# Tuning a minibinder against a Trm112 family protein

The target is a small Trm112 family protein from the bacterial phylum Nitrospirota, and the sequence here may be one domain of it.

Target sequence: MSLDPDLLAILCCPETKQGVTLADANLIQQVNAALGKGLVRNKANRLLVGQIEGGLIREDQKILYPIRGQIPVMLIEEGIPLEQILPVQ

The binder is a helical miniprotein of 94 residues.

Starting design: SRIEELKRLAEEKFPPDIREVVKRIIEENPELFEGARSEAQAQIAFFMGFLKVIKRLPPERGKEVKRKFKRRFAEDSGTFTEFFQKPARLYRRQ

Computed backbone of the complex, before any changes:
């Protein structure tokens, strides 16, 4: 998955204004596995259904913004807290 | 119409440094905004339209526009949200 650099150049976290980068394939695979099990909620507390094509990970690695149709969704309530997916370090 | 309302919102709410580009995004891509039924879909339409506009600009102008949009997204807490929510609101009123 790649994101148009012209778009990536203008984006930041809508909540904290931290930078975002393209999430790697291994992270997306882990997120999609959790989505398939019905275990993932976004920040609006909605249980998410379906798979994502990619995502933008926030600089602190705590929130993932999903990419749908080659375009990221940069809405605070659509952010996916990664604590649901990644083990506590 | 939804397009006319979005253009009016762009004129009224967006700061002068990006206003004309936002209006161009709407004007050149009406089908993307007409199809938007949610805040997320409206944002997707906006980003798709942004890419189409930016790629038609000379490189120096495109770089300047990207810098301005980056600043406005980082500083904004309400105008973009209101804009992205408008298509869903207008759809439900139709």
């Amino acid at each position: 998955m790649s994101l148009d650099p012209d778009l990536l150049a203008i984006l930041c976290c809508p909540e904290t204004k931290q930078g975002v980068t393209l999430a790697d394939a291994n992270l997306i695979q882990q997120v999609n596995a959790a989505l398939g099990k019905g275990l993932v909620r976004n920040k609006a507390n909605r249980l998410l259904v379906g798979q994502i094509e990619g995502g933008l990970i926030r600089e602190d690695q705590k929130i993932l913004y999903p990419i749908r149709g080659q375009i990221p969704v940069m809405l605070i309530e659509e952010g996916i807290p990664l604590e649901q997916i990644l083990p506590v370090q | 119409s939804r397009i006319e309302e979005l253009k009016r919102l762009a004129e009224e709410k967006f700061p002068p440094d990006i206003r004309e580009v936002v209006k161009r995004i709407i004007e050149e891509n009406p089908e993307l905004f007409e199809g938007a039924r949610s805040e997320a879909q409206a944002q997707i339409a906006f980003f798709m339209g942004f890419l189409k506009v930016i790629k038609r600009l000379p490189p120096e102008r495109g770089k300047e526009v990207k810098r301005k949009f980056k600043r406005r997204f980082a500083e904004d807490s309400g105008t973009f949200t209101e804009f992205f929510q408008k298509p869903a609101r207008l759809y439900r009123r139709q």

The site on the target has two main parts. Near the N-terminus, acidic Asp4 and Asp6 sit beside greasy Leu7, Ile10 and Leu11, followed by a loop with Cys12, Pro14 and Lys17. Later comes a loop from Arg68 to Leu75, hydrophobic from Ile71 onward. The starting binder meets this surface with its fourth and fifth helices.

All structures and outcomes here are computed, so every change in binding is a prediction rather than a measurement. Each variant is built on the best design so far, the current lead, and compared with it. Mutations are always in the binder, and the residues they touch are the target's.

## 1. Met48→Arg and Phe50→Tyr

Both positions lie in helix 4, where Met48 rests on the target's Ile71 and Phe50 on Ile10. The pair is predicted to boost binding and becomes the current lead.

Arg48 still leans on Ile71 and adds a hydrogen bond to the backbone of Gly69. Tyr50 keeps Ile10, spreads onto Asp6 and Leu7, and hydrogen-bonds to the Asp6 backbone. Each preserves a greasy contact while adding a polar tip, a plausible source of the gain, though their shares cannot be separated.

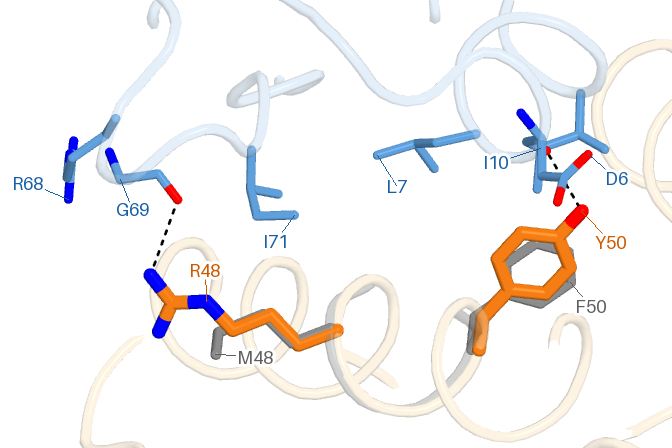
Met48→Arg and Phe50→Tyr near Asp6, Ile10, Gly69 and Ile71, with old side chains gray, new ones orange and target residues blue. These views use one predicted model apiece and draw its polar contacts as dashes; a bond that most other predictions lack is treated as absent in the text.

## 2. Gln43→Asn

Gln43, in helix 4, hydrogen-bonds to the target's Met74 backbone and lies against Met74 and Leu75. Shortening it leaves predicted binding about the same, so the lead stands.

Asn43 bonds to the backbones of both Pro72 and Met74, and its packing moves to Val73. The binder's Phe47 picks up Ile10, while its Phe73 shifts from Ile10 to Leu11 and Cys12. These trades seem to cancel out.

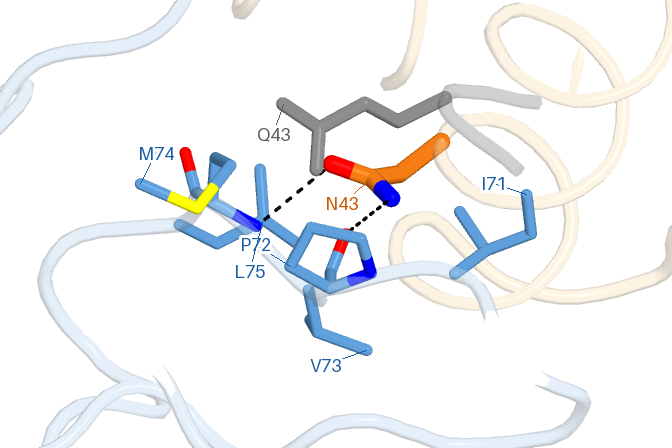
Gln43→Asn beside the target's Pro72, Val73, Met74 and Leu75.

## 3. Glu39→Asp and Leu51→Ala

In helix 4, Glu39 touches the target's Leu75 and Leu51 covers Asp4, Asp6 and Leu7. Trimming both is predicted to diminish binding, and the variant is dropped.

Asp39 only grazes Leu75, and Ala51 hardly reaches Asp4. Lost packing is the likely cost, at either position or both.

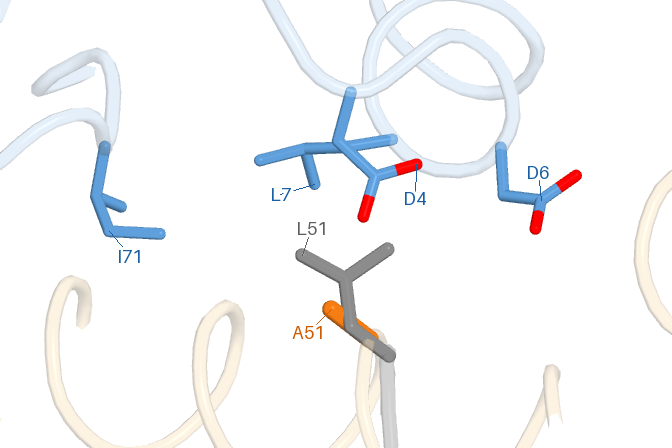
Leu51→Ala facing the target's Asp4, Asp6 and Leu7.

## 4. Phe47→Trp and Phe69→His

Phe47, in helix 4, nestles among the target's Leu7, Leu11 and Ile71, while Phe69 in helix 5 meets Ile10. A sharp fall in predicted binding rules this variant out.

Trp47 keeps those partners and adds Ile10, but His69 makes no lasting contact. The binder's Tyr50 also loses its hold on Asp6, and Glu39 slips off Leu75. The larger ring may disturb the fit, or histidine may be too polar a cover for Ile10.

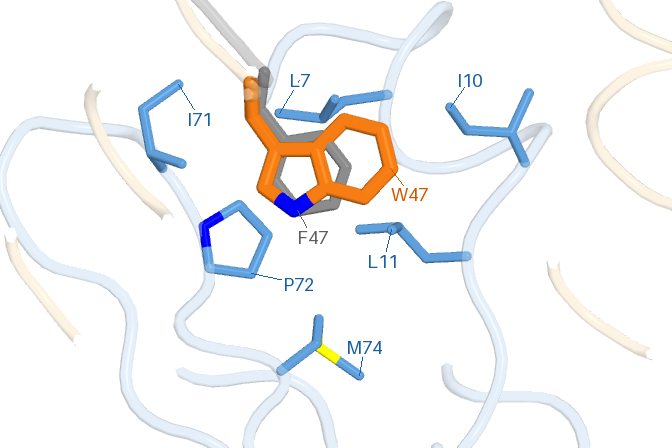
Phe47→Trp among the target's Leu7, Ile10, Leu11 and Ile71.

## 5. Gln43→Asn, Leu51→Ile and Lys70→Arg

Gln43 sits against the target's Met74 and Leu75, Leu51 against Asp4, Asp6 and Leu7, and Lys70 of helix 5 against Ile10. Together the mutations are predicted to boost binding, and all three pass into the new lead.

Asn43 again bonds to the Pro72 and Met74 backbones, with the same shifts in the binder's Phe47 and Phe73. Ile51 retains Asp4 and Leu7, and Arg70 stretches across Ile10 to Cys12. Since Asn43 alone made little difference, the gain probably needs Ile51, Arg70 or both.

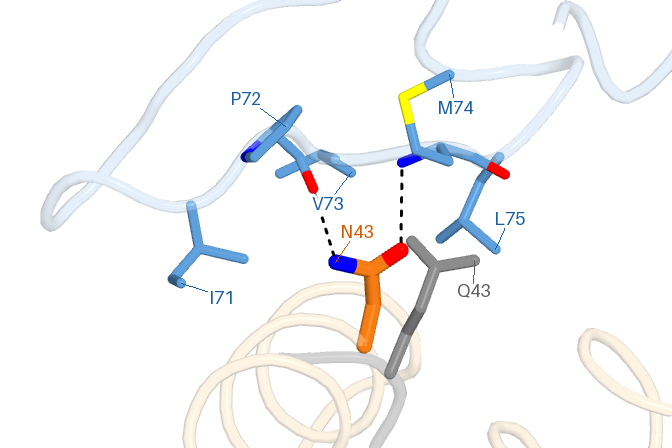
Gln43→Asn along the target loop from Ile71 to Leu75.

## 6. Tyr50→Thr and Phe69→Leu

Tyr50 bonds to the target's Asp6 backbone and covers Asp6, Leu7 and Ile10, and Phe69 also rests on Ile10. Replacing both rings diminishes predicted binding, so neither change is kept.

Leu69 still reaches Ile10, but Thr50 scarcely does, and the hydrogen bond is gone. The binder's Phe47 also loses Ile10 and Ile71. The contacts point toward threonine being too short, although it is not tested alone.

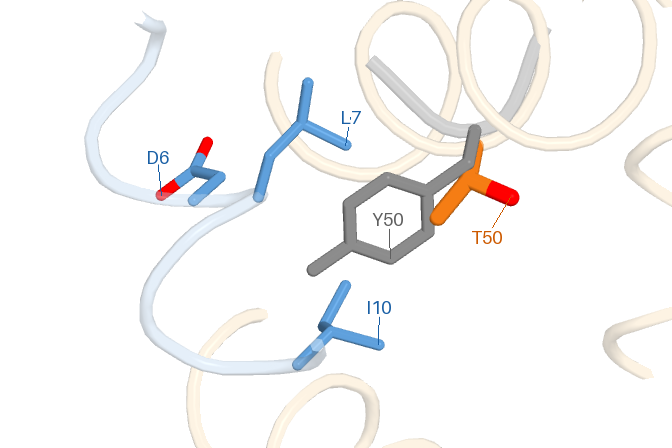
Tyr50→Thr next to the target's Asp6, Leu7 and Ile10.

## 7. Glu39→Leu, Asn43→Gln and Ala74→Ser

Glu39 lies on the target's Leu75, Asn43 bonds to the Pro72 and Met74 backbones, and Ala74 in helix 5 brushes Cys12 and Lys17. This combination is expected to diminish binding and is set aside.

Leu39 makes only glancing contact, as does Ser74. Gln43 gives up the Pro72 bond, and the binder's Ser77 loses its bond to the Pro14 backbone. Those losses may add up, but glutamine and asparagine were about level earlier, so position 43 cannot simply be blamed.

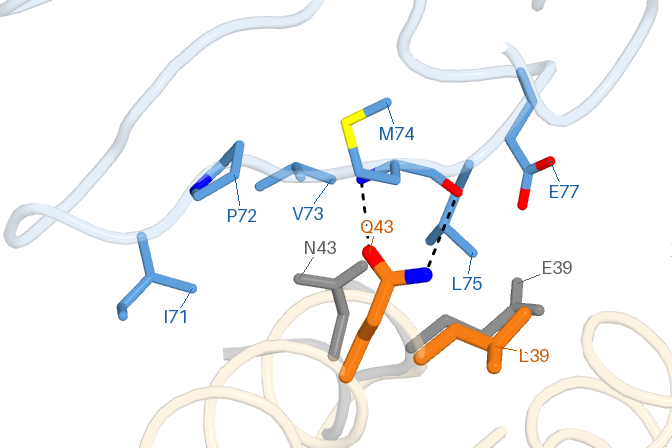
Asn43→Gln and Glu39→Leu near the target's Pro72, Met74, Leu75 and Glu77.

## 8. Lys55→Met, Arg70→Ser and Phe84→Lys

Lys55, in helix 4, forms salt bridges with the target's Asp4 and Asp6. Arg70 lies across Ile10 and Cys12, and Phe84 in helix 6 touches Leu75. Predicted binding is greatly diminished, and the lead is unchanged.

No reliable bound structure emerges, so there are no new contacts to read. Removing a charge partner, shortening a long side chain and putting a charge beside a leucine could each do harm.

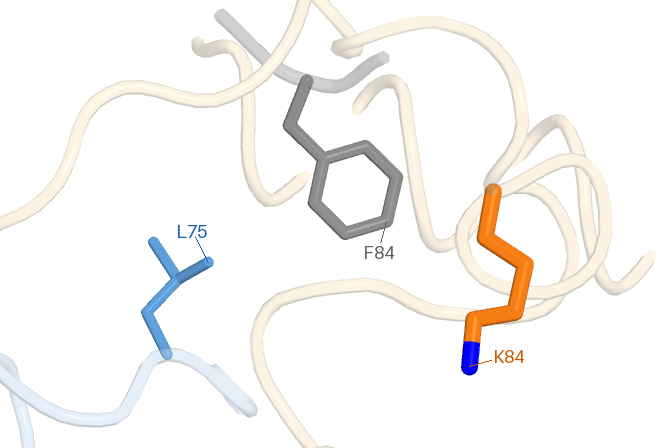
Phe84→Lys by the target's Leu75, with the variant overlaid on the earlier design's pose.

## 9. Asn43→Trp

Asn43 touches the target's Val73 and bonds to the backbone on either side of it. Tryptophan here is predicted to diminish binding severely and is not adopted.

Trp43 keeps the Pro72 bond and spreads over Val73, Met74 and Leu75. However, the Met74 bond disappears and the binder's Phe47 lets go of Leu11. A bulky ring apparently suits this exposed backbone less well than a slim amide does.

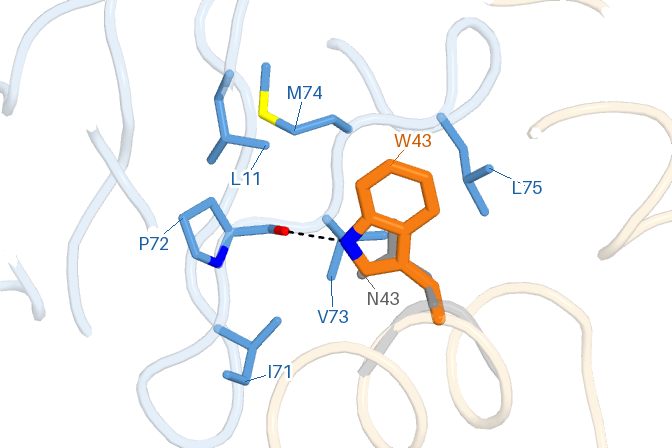
Asn43→Trp against the target's Pro72, Val73, Met74 and Leu75.

## 10. Phe47→Leu

Phe47 spans both parts of the site, touching the target's Leu7, Ile10, Leu11 and Ile71. With leucine in its place, predicted binding drops steeply, and the lead keeps its ring.

The complex can no longer be modelled with confidence. Being hydrophobic is evidently not enough, and leucine probably lacks the reach and flat face to fill this space.

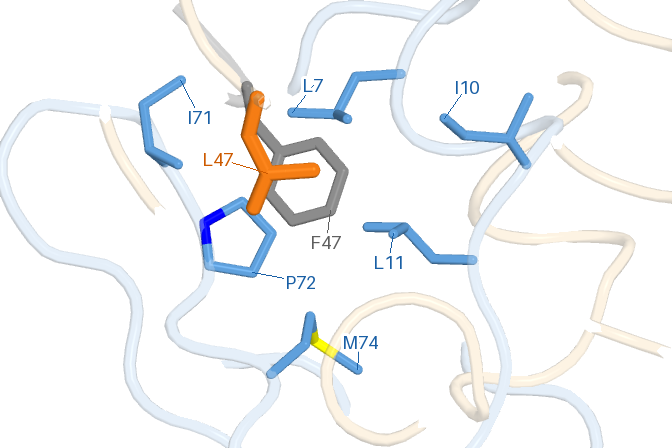
Phe47→Leu among the target's Leu7, Ile10, Leu11 and Ile71, superimposed on the earlier design's pose.

## 11. Arg70→Met

Arg70 runs over the target's Ile10 and Cys12. Methionine is predicted to diminish binding heavily, so it is discarded.

The binder finds no dependable placement, leaving no contacts to explain the loss. Methionine offers a long greasy chain but no polar tip, which suggests that the tip matters.

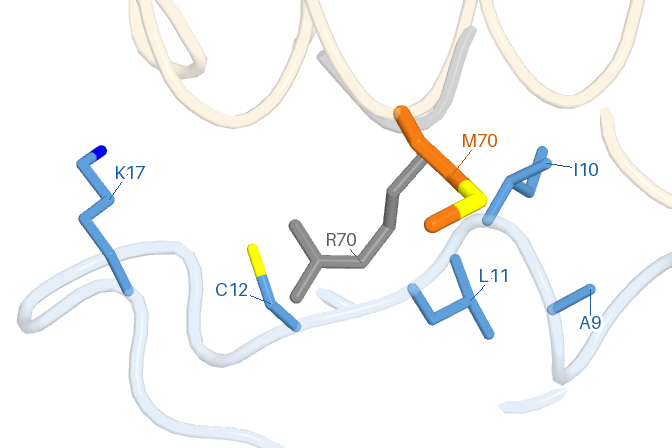
Arg70→Met near the target's Ile10 and Cys12, shown on the earlier design's pose.

## 12. Phe73→His

The binder's Phe73, in helix 5, sits against the target's Leu11, Cys12 and Met74. The prediction for histidine is much diminished binding, and the lead stays.

His73 keeps Leu11 and Cys12 and even bonds to the Cys12 backbone, but loses Met74. The binder's Glu39 also ends up near the like-charged Glu77. A hydrogen bond seemingly cannot repay the cost of putting a polar ring in a greasy spot.

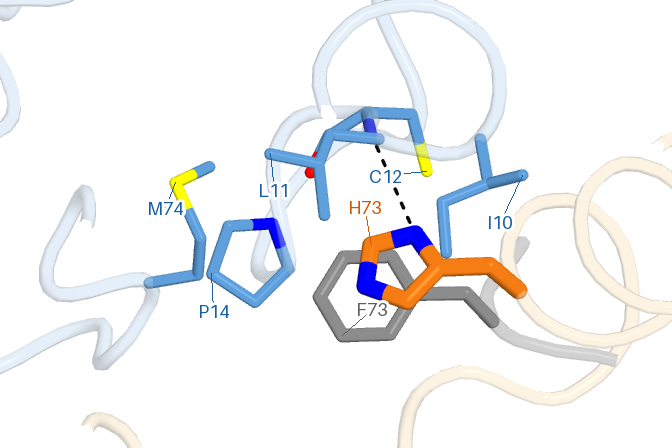
Phe73→His beside the target's Leu11, Cys12 and Met74.

## 13. Ala40→Met and Phe73→His

Ala40, in helix 4, lightly touches the target's Arg68, Val73, Leu75 and Glu78, while Phe73 meets Leu11, Cys12 and Met74. This pair is also predicted to diminish binding greatly and goes no further.

Met40 settles onto Arg68, Val73 and Glu78, although the binder's Ile44 loses Val73. His73 behaves as before and is probably enough to account for the drop. The added packing does not rescue it.

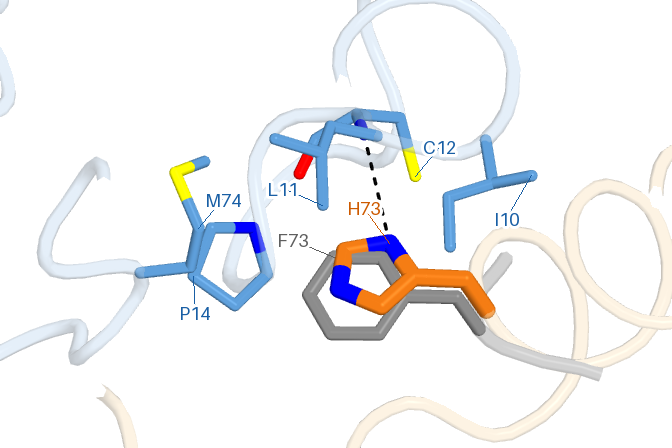
Phe73→His with the target's Leu11, Cys12, Pro14 and Met74.

## 14. Arg70→Gln

The lead's Arg70 contacts the target's Ile10 and Cys12. Glutamine makes little difference to predicted binding, and arginine is retained.

Gln70 stays on Ile10, gives up Cys12 and bonds to the Ala9 backbone. Set beside the methionine result, this suggests that the position needs a long side chain with a polar end, though not necessarily a charge.

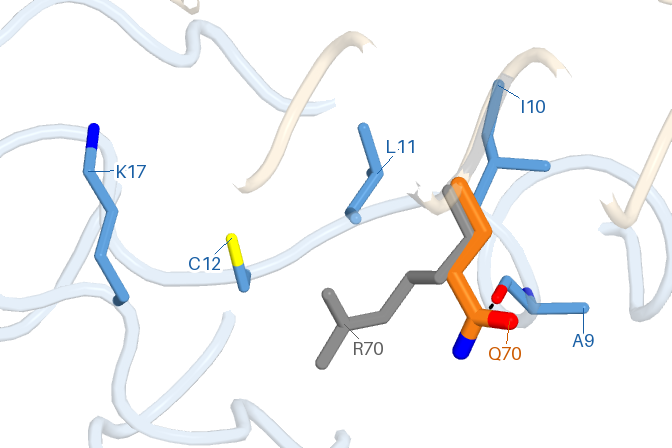
Arg70→Gln near the target's Ala9, Ile10 and Cys12.

## 15. Ile44→Leu, Arg48→Ile and Ala74→Val

Ile44, in helix 4, rests on the target's Ile71 and Val73. Arg48 touches Ile71 and bonds to the Gly69 backbone, and Ala74 skims Cys12 and Lys17. The trio is predicted to diminish binding drastically and is rejected.

No trustworthy complex results. Isoleucine cannot make arginine's side-chain hydrogen bond, and the other two changes may spoil a close fit, but the causes cannot be separated.

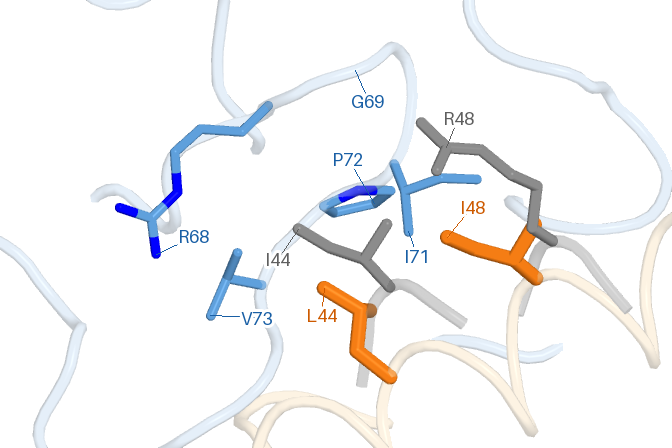
Ile44→Leu and Arg48→Ile by the target's Gly69, Ile71 and Val73, overlaid on the earlier design's pose.

## 16. Asn43→Trp, Phe73→Ile and Thr81→Met

Asn43 bonds to the target's Pro72 and Met74 backbones, Phe73 meets Leu11, Cys12 and Met74, and Thr81 in helix 6 just reaches Leu75. Computed binding falls far below that of the lead, which stays in place.

Met81 gains a firmer contact with Leu75, but Trp43 again loses the Met74 bond, and Ile73 trades the ring's partners for Ile10. Tryptophan alone caused a large drop, so the other two mutations are hard to judge.

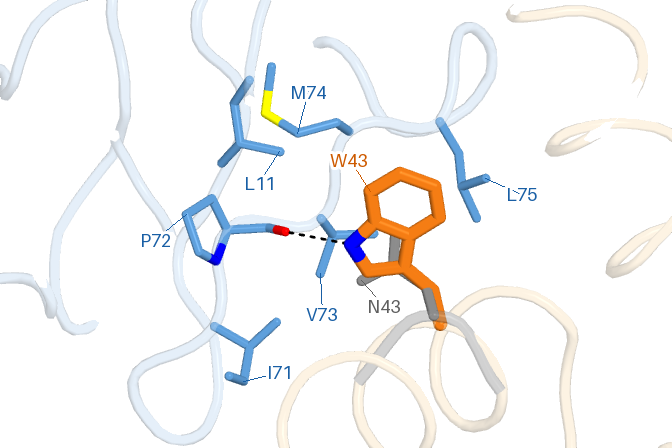
Asn43→Trp alongside the target loop from Ile71 to Leu75.

## 17. Pro87→Ala

Pro87 lies in helix 6 and has no lasting contact with the target. Alanine is predicted to boost binding, and this variant takes over as the current lead.

Ala87 makes no lasting contact either, so contacts do not explain the gain. Proline lacks the backbone NH that helices use for hydrogen bonding, and replacing it may steady this part of the binder.

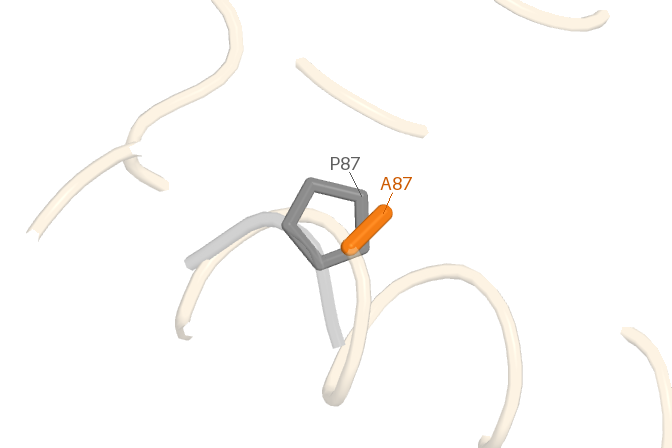
Pro87→Ala, with no target residue close enough to be drawn.

## 18. Glu39→Trp, Phe47→Leu and Lys55→Asn

Glu39 now only brushes the target's Leu75. Phe47 sits among Leu7, Ile10, Leu11 and Ile71, and Lys55 pairs with Asp4 and Asp6. Changing all three greatly diminishes predicted binding, and none is carried forward.

The binder has no convincing bound position. Leu47 alone had that effect earlier, so this says little about Trp39 or the loss of the lysine's charge.

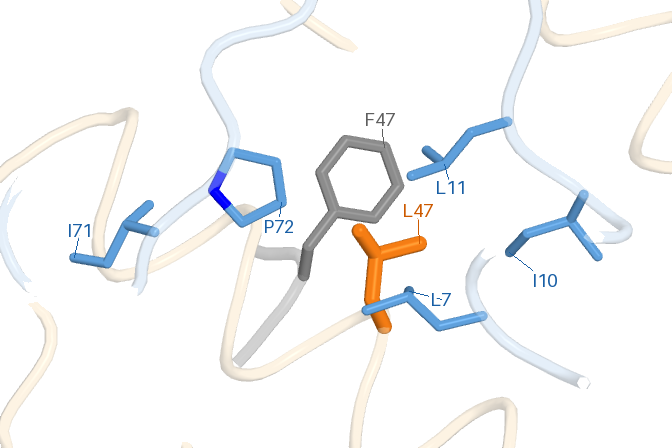
Phe47→Leu facing the target's Leu7, Ile10, Leu11 and Ile71.

## 19. Asn43→Asp, Ile44→Leu and Lys66→Gln

Asn43 bonds to the target's Pro72 and Met74 backbones, and Ile44 covers Ile71 and Val73. Lys66, in helix 5, touches Ile10 and forms a salt bridge with Asp6. The variant is predicted to diminish binding sharply, leaving the lead as it is.

Asp43 keeps only the Met74 bond, consistent with a carboxylate having no hydrogen to donate to Pro72. Leu44 loses Val73, and Gln66 swaps the salt bridge for a neutral hydrogen bond. Any of these losses may contribute.

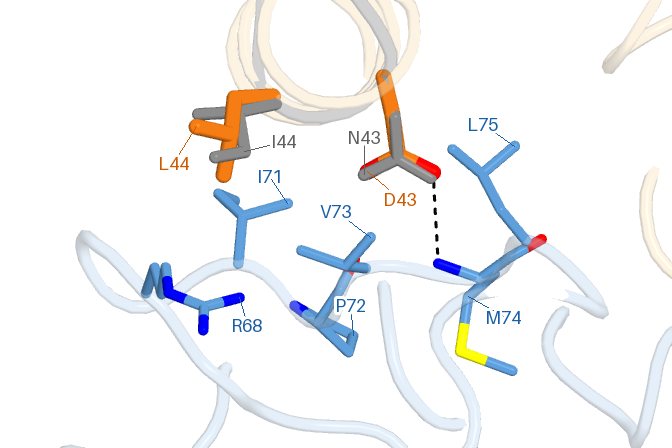
Asn43→Asp and Ile44→Leu near the target's Ile71, Pro72, Val73 and Met74.

## What this target wants from a binder

The best design overall is variant 17, which carries Gln43→Asn, Met48→Arg, Phe50→Tyr, Leu51→Ile, Lys70→Arg and Pro87→Ala. It is predicted to bind far better than the starting design, with a confidently modelled interface.

Final design: SRIEELKRLAEEKFPPDIREVVKRIIEENPELFEGARSEAQANIAFFRGYIKVIKRLPPERGKEVKRKFRRRFAEDSGTFTEFFQKAARLYRRQ

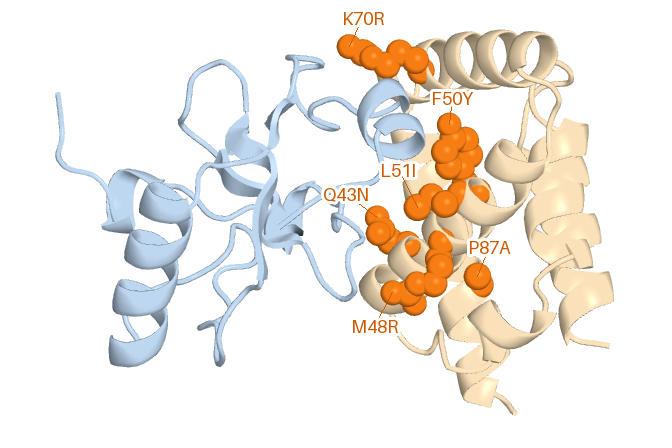
The final complex, with the target pale blue, the binder pale orange and the side chains that differ from the start as orange spheres.

The predictions favor phenylalanine at binder positions 47 and 73, against the hydrophobic patch around the target's Leu11. The binder's Ile44, Ile51 and Phe69 extend that cover, though they are only tested alongside other changes.

Around this core, the predictions favor side chains that both pack and hydrogen-bond to the target's backbone: Tyr50 to Asp6, Arg48 to Gly69, and an amide at position 43 to Met74, with asparagine also reaching Pro72. Position 70 appears to need length and a polar tip, as in arginine or glutamine. Lys55 and Lys66 complement the acidic corner around the target's Asp6, although neither is changed alone. Away from the interface, alanine is favored over proline at position 87.

The clearest things to avoid, by these predictions, are leucine at 47, histidine at 73, tryptophan at 43 and methionine at 70, each very costly on its own. Extra packing or a new hydrogen bond seems to help little when it comes at the expense of the core's fit.